Researcher: The target is a bacterial DUF2185 domain-containing protein, possibly a single domain of it: MADFDKHSHTPAFVCPHVFREERPVKLVSHADGDWQFLCGEIDHFEDGHVVGLAHLLERDPGLLVLADLATGWEAERDGVGATWRRLPCAPND

The starting binder is an antibody Fv, numbered sequentially along each chain: VH: EVQLVQSGAEVKKPGESLKISCRGSGYKFRSSMVGWVRQMPGKGLEWMGIIIVLTSDTRYSPSFQGQVTISADKSINTAYLQWSSLKASDTAMYYCARVRQDYSRKAKILDYWGQGTLVTVSS VL: DIQMTQSPSSLSASVGDRVTITCRASQSVSNNLNWYQQKPGKTPKLLIYAASRLRSGVPSRFSGSGSGTDFTLTISSLQPEDFATYYCQQFNKFASSSFGQGTKVEIK

Computed backbone of the complex, before any changes:
Amino acid sequence: MADFDKHSHTPAFVCPHVFREERPVKLVSHADGDWQFLCGEIDHFEDGHVVGLAHLLERDPGLLVLADLATGWEAERDGVGATWRRLPCAPND
Amino acid sequence: EVQLVQSGAEVKKPGESLKISCRGSGYKFRSSMVGWVRQMPGKGLEWMGIIIVLTSDTRYSPSFQGQVTISADKSINTAYLQWSSLKASDTAMYYCARVRQDYSRKAKILDYWGQGTLVTVSS
Amino acid sequence: DIQMTQSPSSLSASVGDRVTITCRASQSVSNNLNWYQQKPGKTPKLLIYAASRLRSGVPSRFSGSGSGTDFTLTISSLQPEDFATYYCQQFNKFASSSFGQGTKVEIK
């Protein structure tokens, strides 16, 4: 079983809105071993932050279904509780 | 497929106004950032500025602050570059590009470019 | 305002040569440095970002290195399709950016 779905110490890179708990995670990107958890609604001029993956999973256990998201892939949903749509990452990783 | 399609070439006279467009498709344009780049004939690339489409928050290169207006209409997935009074020195190719934020590497990149809009300003 | 200076301004090389282009920033940009290729009459395209990360689909003969103020783009074995002008770009967290003046690579 992947460390992702068992309170992993894997670094989770988050956009400022997710970090500040202002918006839910709606876009997840897995590229080159890095996991990004993004609000998916707006980009920022600001840099993102790093948090522990376990803290995100406590807030939104629905992220656990993405434990098998392969590197080079991303997932997007319309909101918390909605179905994830998986697709290859855009060519920037 | 991610695409940015720009409006067609323009031939103008000094003092005229102009608004050129950049329409994005194949991705969530309204969530994104768009950058503008100038290339004068035979010259290199020059950064003009950036807009966050959803909020219209805009940042200009110092050389272009007050010289152009960058704007967007999120309802039609379009960004704009606009002059109130063109000068002959505005003759150039103008590119729009998607600015992608990579939060893990703290990088902003121009990963998809429009085809360019040639603007010619002459008497 | 951060100035980016490329060296050389132009060069000629043969197919198979190793080509090195340098880019110097007037102040530290950490690893916030991208490289673009522009072929004659074409739109620019991203090759390398974050100083050393190769964009998907870019041939492995391209590589980037450096951090802080000094950066290098290397083409390990120049190919005919590499005839182009190359630009470095810094892009900082305040959404301020600038390009180097470009390096024109001509194939003999």

What is the site like?

Modeller: It centres on the target's acidic loop from Gly40 to Gly48, which includes Phe45. Neighbouring strands contribute Phe13, Asp34, Gln36 and Leu38. All structures and outcomes here are computed, with each verdict resting on a predicted interface score rather than an experiment.

Researcher: The first round pairs VH Leu54Val with VH Tyr103Gln. What happens?

Modeller: The pair is predicted to destabilize the complex. Leu54 rests on target Ile42, while Tyr103, in CDR-H3, lies against Cys15, Leu38 and Gly48 and hydrogen-bonds to Gln36 through its backbone. The variant has no reliable pose. Both swaps remove hydrophobic surface, so either could be responsible.

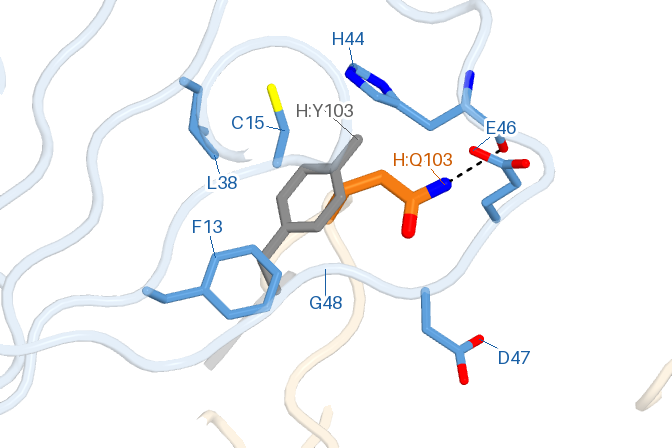
VH Tyr103Gln near target Cys15, Leu38 and Gly48, with the old side chain gray, the new one orange and target residues blue. Each close-up shows one of several predicted models, with close polar atoms joined by dashes; the text goes by what most predictions agree on, which may be fewer bonds.

Researcher: And VH Tyr103Met alone?

Modeller: It is inferior by the score, and its placement is uncertain. Methionine is hydrophobic, but a flexible chain probably cannot replace a broad ring against target Cys15 and Leu38.

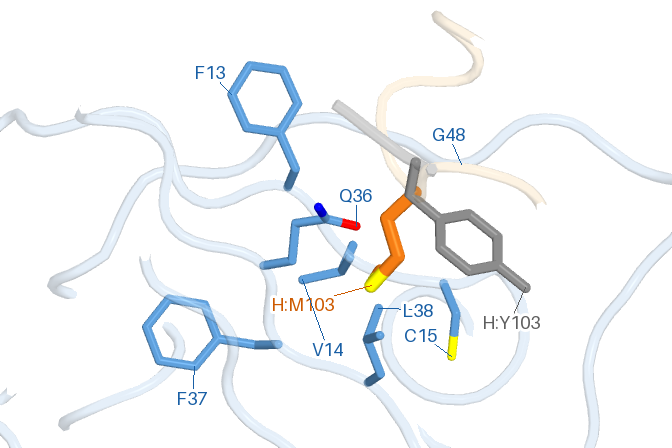
VH Tyr103Met laid onto the earlier design's pose, near target Cys15, Gln36 and Leu38.

Researcher: What about VH Tyr103Ile with VL Tyr49Gly?

Modeller: Together they are predicted to destabilize the complex. Framework Tyr49 only grazes target Asn92, though glycine there could remove support for nearby loops. Isoleucine is shorter than the ring it replaces. With no dependable pose, the two effects stay entangled, and the starting Fv remains the working design.

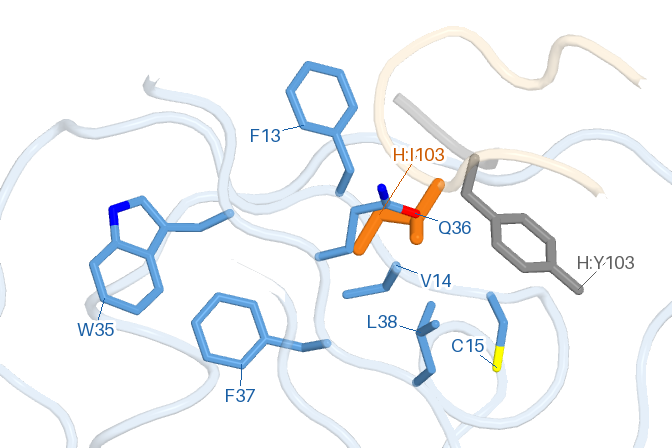
VH Tyr103Ile laid onto the earlier design's pose, near target Cys15, Gln36 and Leu38.

Researcher: How does VH Lys106Asn, in CDR-H3, fare?

Modeller: It is far superior by the score and becomes the working design. Lysine leans on target Asp47 without forming a salt bridge. Asparagine keeps that contact and adds a hydrogen bond to the Gly48 backbone. A short amide apparently suits this spot better than a long, charged chain.

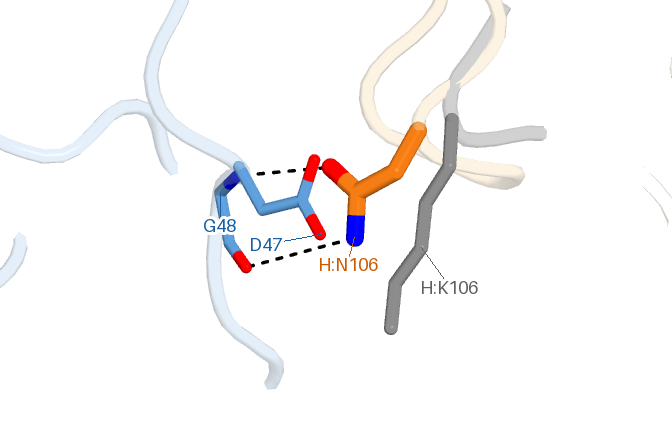
VH Lys106Asn beside target Asp47 and Gly48.

Researcher: Next, VH Ser31Ile with VL Ser52Asn?

Modeller: The score is essentially unchanged, so neither is kept. Isoleucine loses serine's hydrogen bond to the target's Glu41 backbone, but still touches Glu41 and preserves the main-chain bond to Asp43. VH Tyr103 gains packing on Gln36, and VL position 52 makes no lasting contact either way. The serine hydroxyl seems dispensable here.

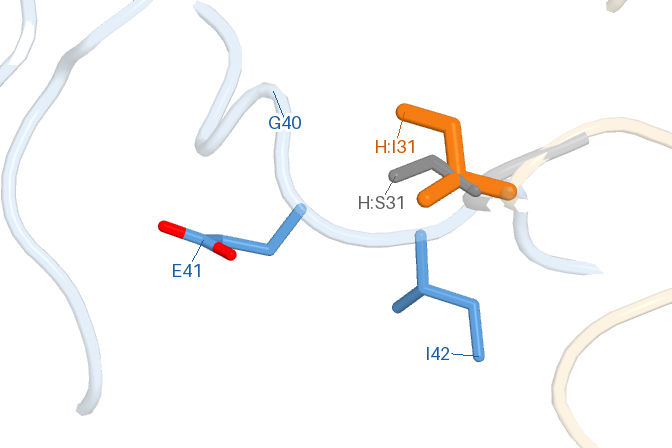
VH Ser31Ile beside target Gly40, Glu41 and Ile42.

Researcher: What do VH Met33His and VH Ser104Met do?

Modeller: They are predicted to destabilize the complex severely. Met33 sits against target Asp43 and Phe45, and Ser104 against Phe13 and Asp34. No convincing pose remains. Histidine may fit poorly beside Phe45, or methionine may crowd the space serine occupies.

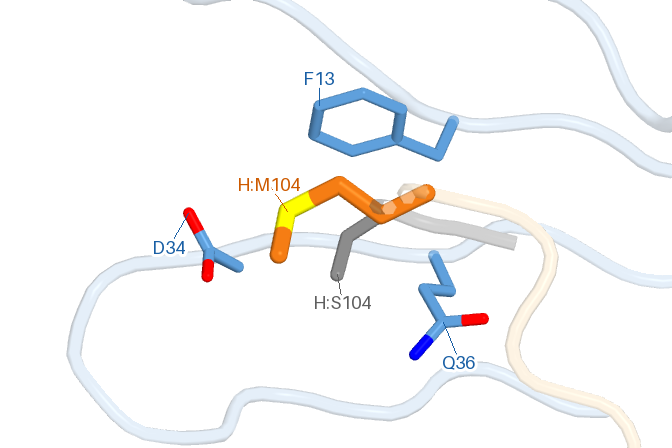
VH Ser104Met near target Phe13, Asp34 and Gln36.

Researcher: And VH Gln101Trp?

Modeller: That swap is far inferior by the score. In the working design, this CDR-H3 glutamine hydrogen-bonds to the target's Glu46 backbone. The variant cannot be placed with confidence, plausibly because an indole is too bulky for a polar spot against the loop.

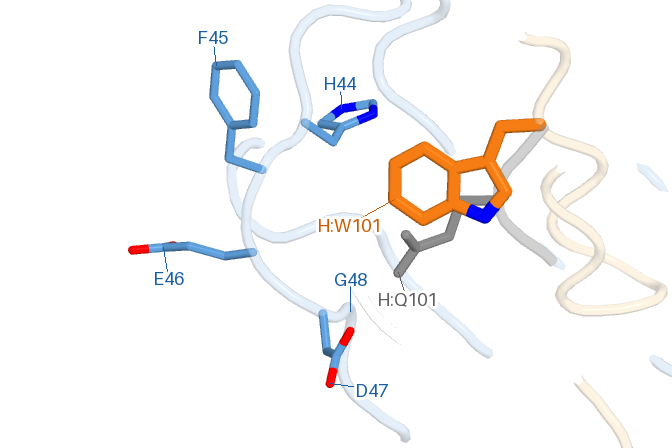
VH Gln101Trp near the target loop from His44 to Gly48.

Researcher: What about VL Lys93Ser, in CDR-L3?

Modeller: It makes no appreciable difference and is dropped. Serine gives up lysine's contact with target Asp47, which instead gains a hydrogen bond from VH Gln101 and a salt bridge from VH Lys108. On Phe45, VL Phe94 comes into contact as VH Lys108 and VL Ala95 let go. These exchanges may cancel out.

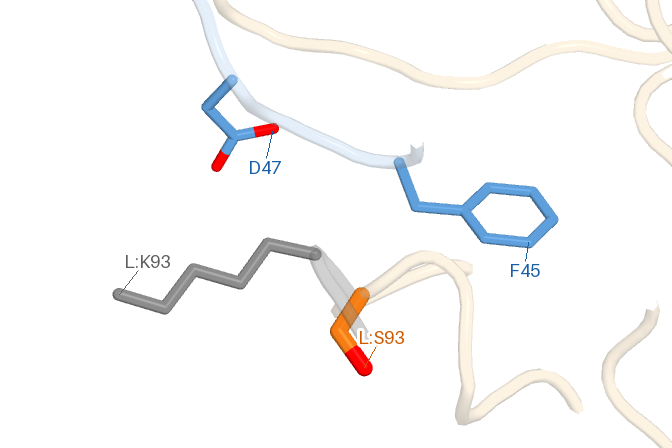
VL Lys93Ser near target Phe45 and Asp47.

Researcher: How about VH Thr55Asp with VH Tyr103Phe?

Modeller: A large destabilization is predicted, without a trustworthy pose. Thr55 brushes target Ile42, so aspartate would put a negative charge by a hydrophobic residue in an acidic loop. Phenylalanine keeps the ring that meets Cys15, Pro16, Leu38 and Gly48, but lacks the hydroxyl. Neither swap can be singled out.

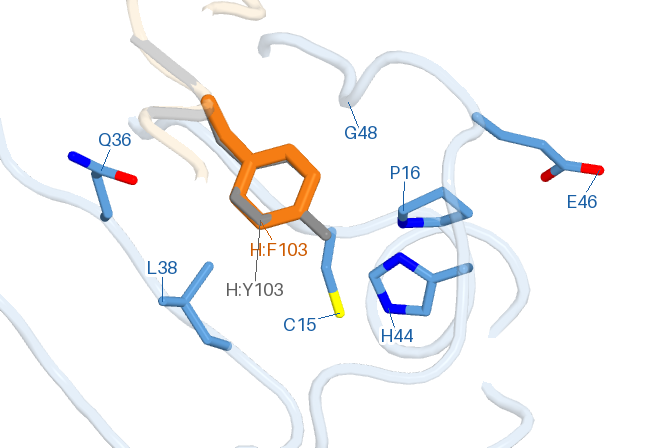
VH Tyr103Phe near target Cys15, Pro16, Leu38 and His44.

Researcher: And VH Leu54Phe with VH Gln101Asn?

Modeller: This pair is predicted to stabilize the complex, and both enter the working design. Phe54 covers target Ile42, as leucine does. Asn101 retains the bond to the Glu46 backbone, adds one to the His44 backbone, and reaches Asp43 with its own main chain. VH Tyr103 gains hydrogen bonds to Asp43 and the His44 backbone, and VH Ser31 to the Gly40 backbone, while VH Ile50 leaves Phe45 and VH Ile52 leaves Ile42. The richer polar network may explain the gain, but the swaps share the credit.

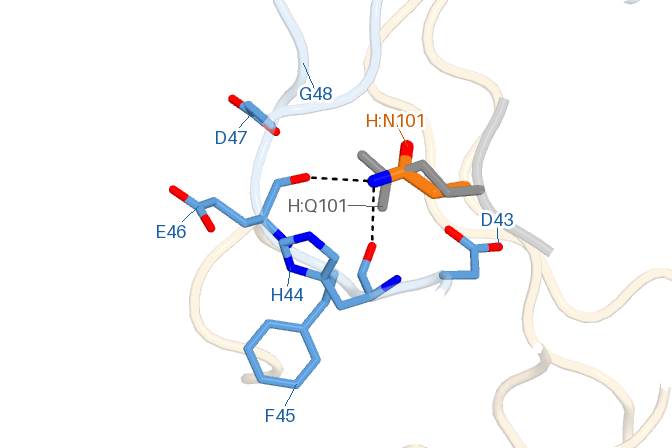
VH Gln101Asn beside the target loop from Asp43 to Gly48.

Researcher: What comes of VL Asn32Arg, in CDR-L1?

Modeller: It is superior by the score and is carried forward. Asparagine has no stable target contact, whereas arginine reaches Asp47 to form a salt bridge, the likely source of the gain. VH Lys108 gives up its own bridge to Asp47. VH Ile50 and Asp57 settle onto Phe45, VH Asn101 trades its Glu46 bond for one to Asp43, and VH Tyr103 loses its bond to the His44 backbone.

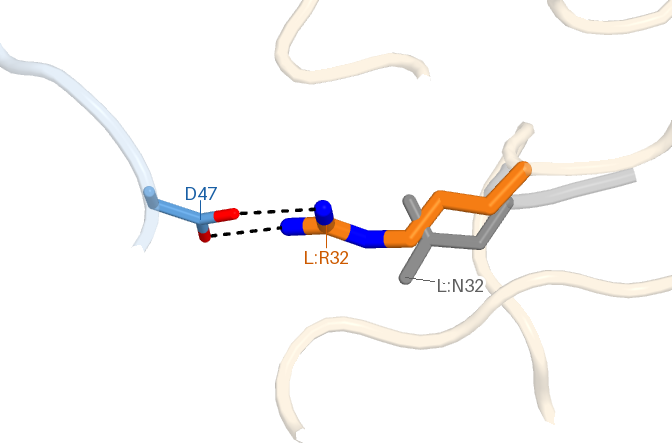
VL Asn32Arg beside target Asp47.

Researcher: What if VH Ser31Ile is combined with VH Arg98Ile?

Modeller: The result is much inferior by the score, with no credible pose. Ser31 contacts target Glu41 and Asp43, but its replacement is tolerated in the earlier pairing, so suspicion falls on Arg98Ile. Arg98 has no steady hold on the target, so contacts offer no explanation. It may support the base of CDR-H3.

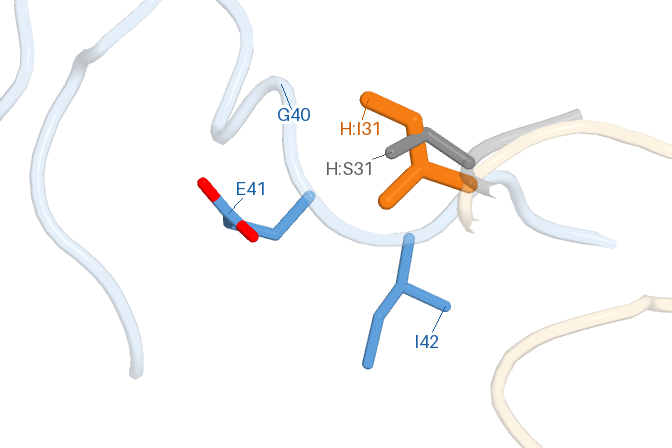
VH Ser31Ile laid onto the earlier design's pose, near target Gly40, Glu41 and Ile42.

Researcher: And VH Asn106Asp with VL Arg53Tyr?

Modeller: These are predicted to destabilize the complex greatly, leaving the pose unresolved. Aspartate cannot donate asparagine's hydrogen bond to the target's Gly48 backbone, and it brings negative charge next to Asp47. Tyrosine cannot form Arg53's salt bridge with target Asp32. Either change could hurt on this acidic surface.

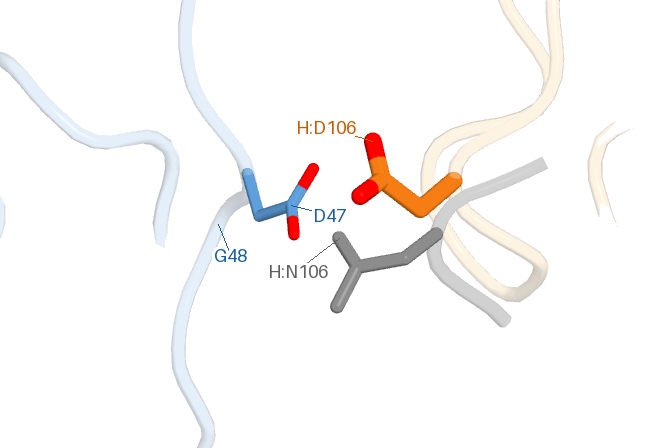
VH Asn106Asp near target Asp47 and Gly48.

Researcher: How does VH Arg59Phe, in CDR-H2, compare?

Modeller: By the score, it is far inferior. Arg59 lies against target Phe45, and the phenylalanine variant finds no secure pose. Arginine's reach or positive charge may suit that ring better than a second ring does.

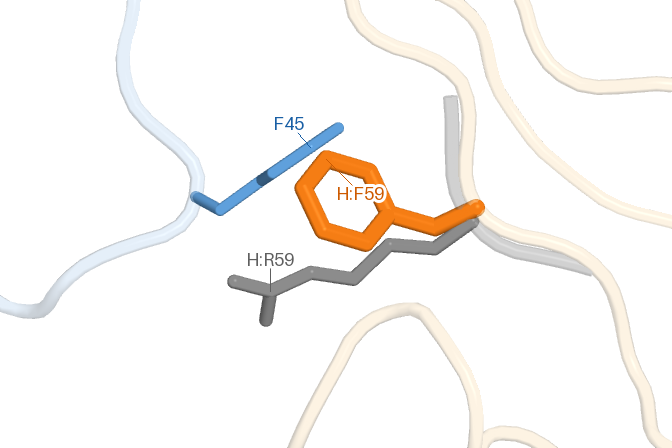
VH Arg59Phe laid onto the earlier design's pose, near target Phe45.

Researcher: What about VH Thr58Val with VH Asp102Glu?

Modeller: The prediction is a strongly destabilized complex. Thr58 only skims target Phe45, while Asp102 hydrogen-bonds to Gln36. The variant's placement is unreliable. Glutamate's extra length could spoil that bond, though losing the threonine hydroxyl might also disturb CDR-H2.

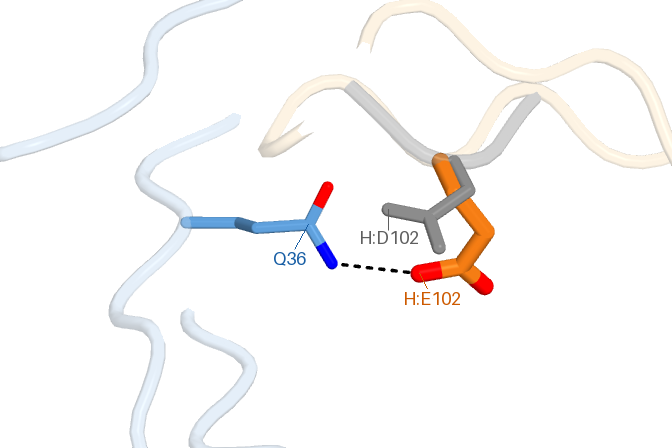
VH Asp102Glu near target Gln36.

Researcher: And VH Lys108Gln?

Modeller: It is far inferior by the score. Lysine packs against target Phe45 and hydrogen-bonds to its backbone, whereas glutamine makes only glancing contact with His44 and Phe45. VH Ile52 also loses His44, VL Arg55 stops packing on Asn92, and VH Tyr112 exchanges its hydrogen bond to Pro91 for packing. Lysine's length and charge probably help seat the loop.

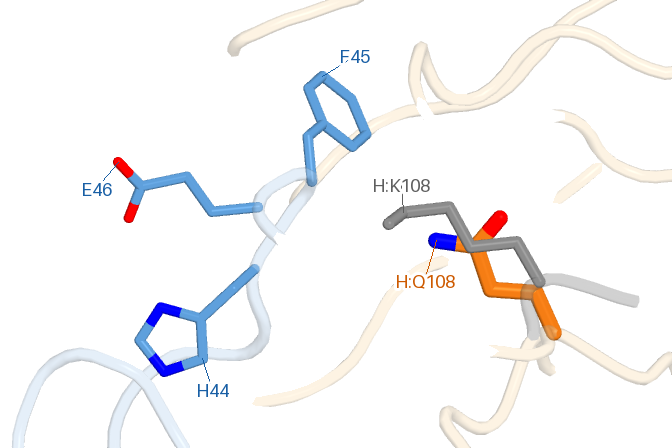
VH Lys108Gln near target His44, Phe45 and Glu46.

Researcher: Which design is best overall?

Modeller: The one carrying VH Leu54Phe, Gln101Asn and Lys106Asn with VL Asn32Arg. It is far superior to the start by the score, with a confidently predicted interface: VH: EVQLVQSGAEVKKPGESLKISCRGSGYKFRSSMVGWVRQMPGKGLEWMGIIIVFTSDTRYSPSFQGQVTISADKSINTAYLQWSSLKASDTAMYYCARVRNDYSRNAKILDYWGQGTLVTVSS VL: DIQMTQSPSSLSASVGDRVTITCRASQSVSNRLNWYQQKPGKTPKLLIYAASRLRSGVPSRFSGSGSGTDFTLTISSLQPEDFATYYCQQFNKFASSSFGQGTKVEIK

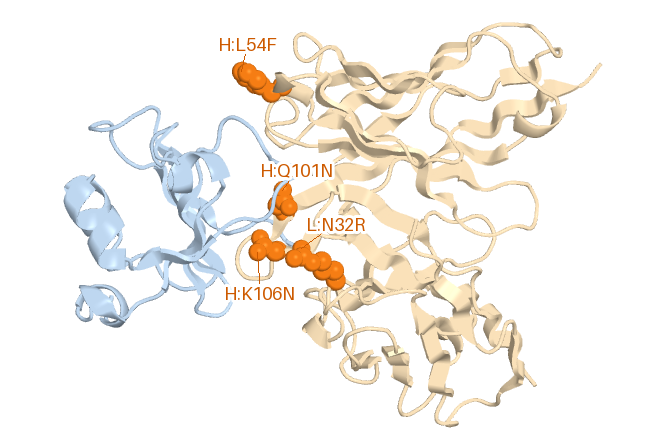
The whole final complex, with the target pale blue, the binder pale orange and side chains that differ from the start as orange spheres.

Researcher: So what does this target want from a binder?

Modeller: The predictions favor short amides at VH 101 and 106, hydrogen-bonding along the target's loop from Asp43 to Gly48, and tyrosine at VH 103 against Cys15, Pro16 and Leu38. Target Phe45 is enclosed by VH Met33, Ile50, Ile52, Arg59 and Lys108, while a large hydrophobic residue at VH 54 covers Ile42. Positive charges help where they reach a carboxylate: VL Arg32 meets Asp47, and VL Arg53, VH Arg105 and VH Lys28 meet Asp32, Asp34 and Glu76, respectively.

They argue against tryptophan at VH 101, methionine at VH 103, phenylalanine at VH 59 and glutamine at VH 108. New negative charge near the acidic loop also looks unfavorable, though that evidence comes only from paired swaps.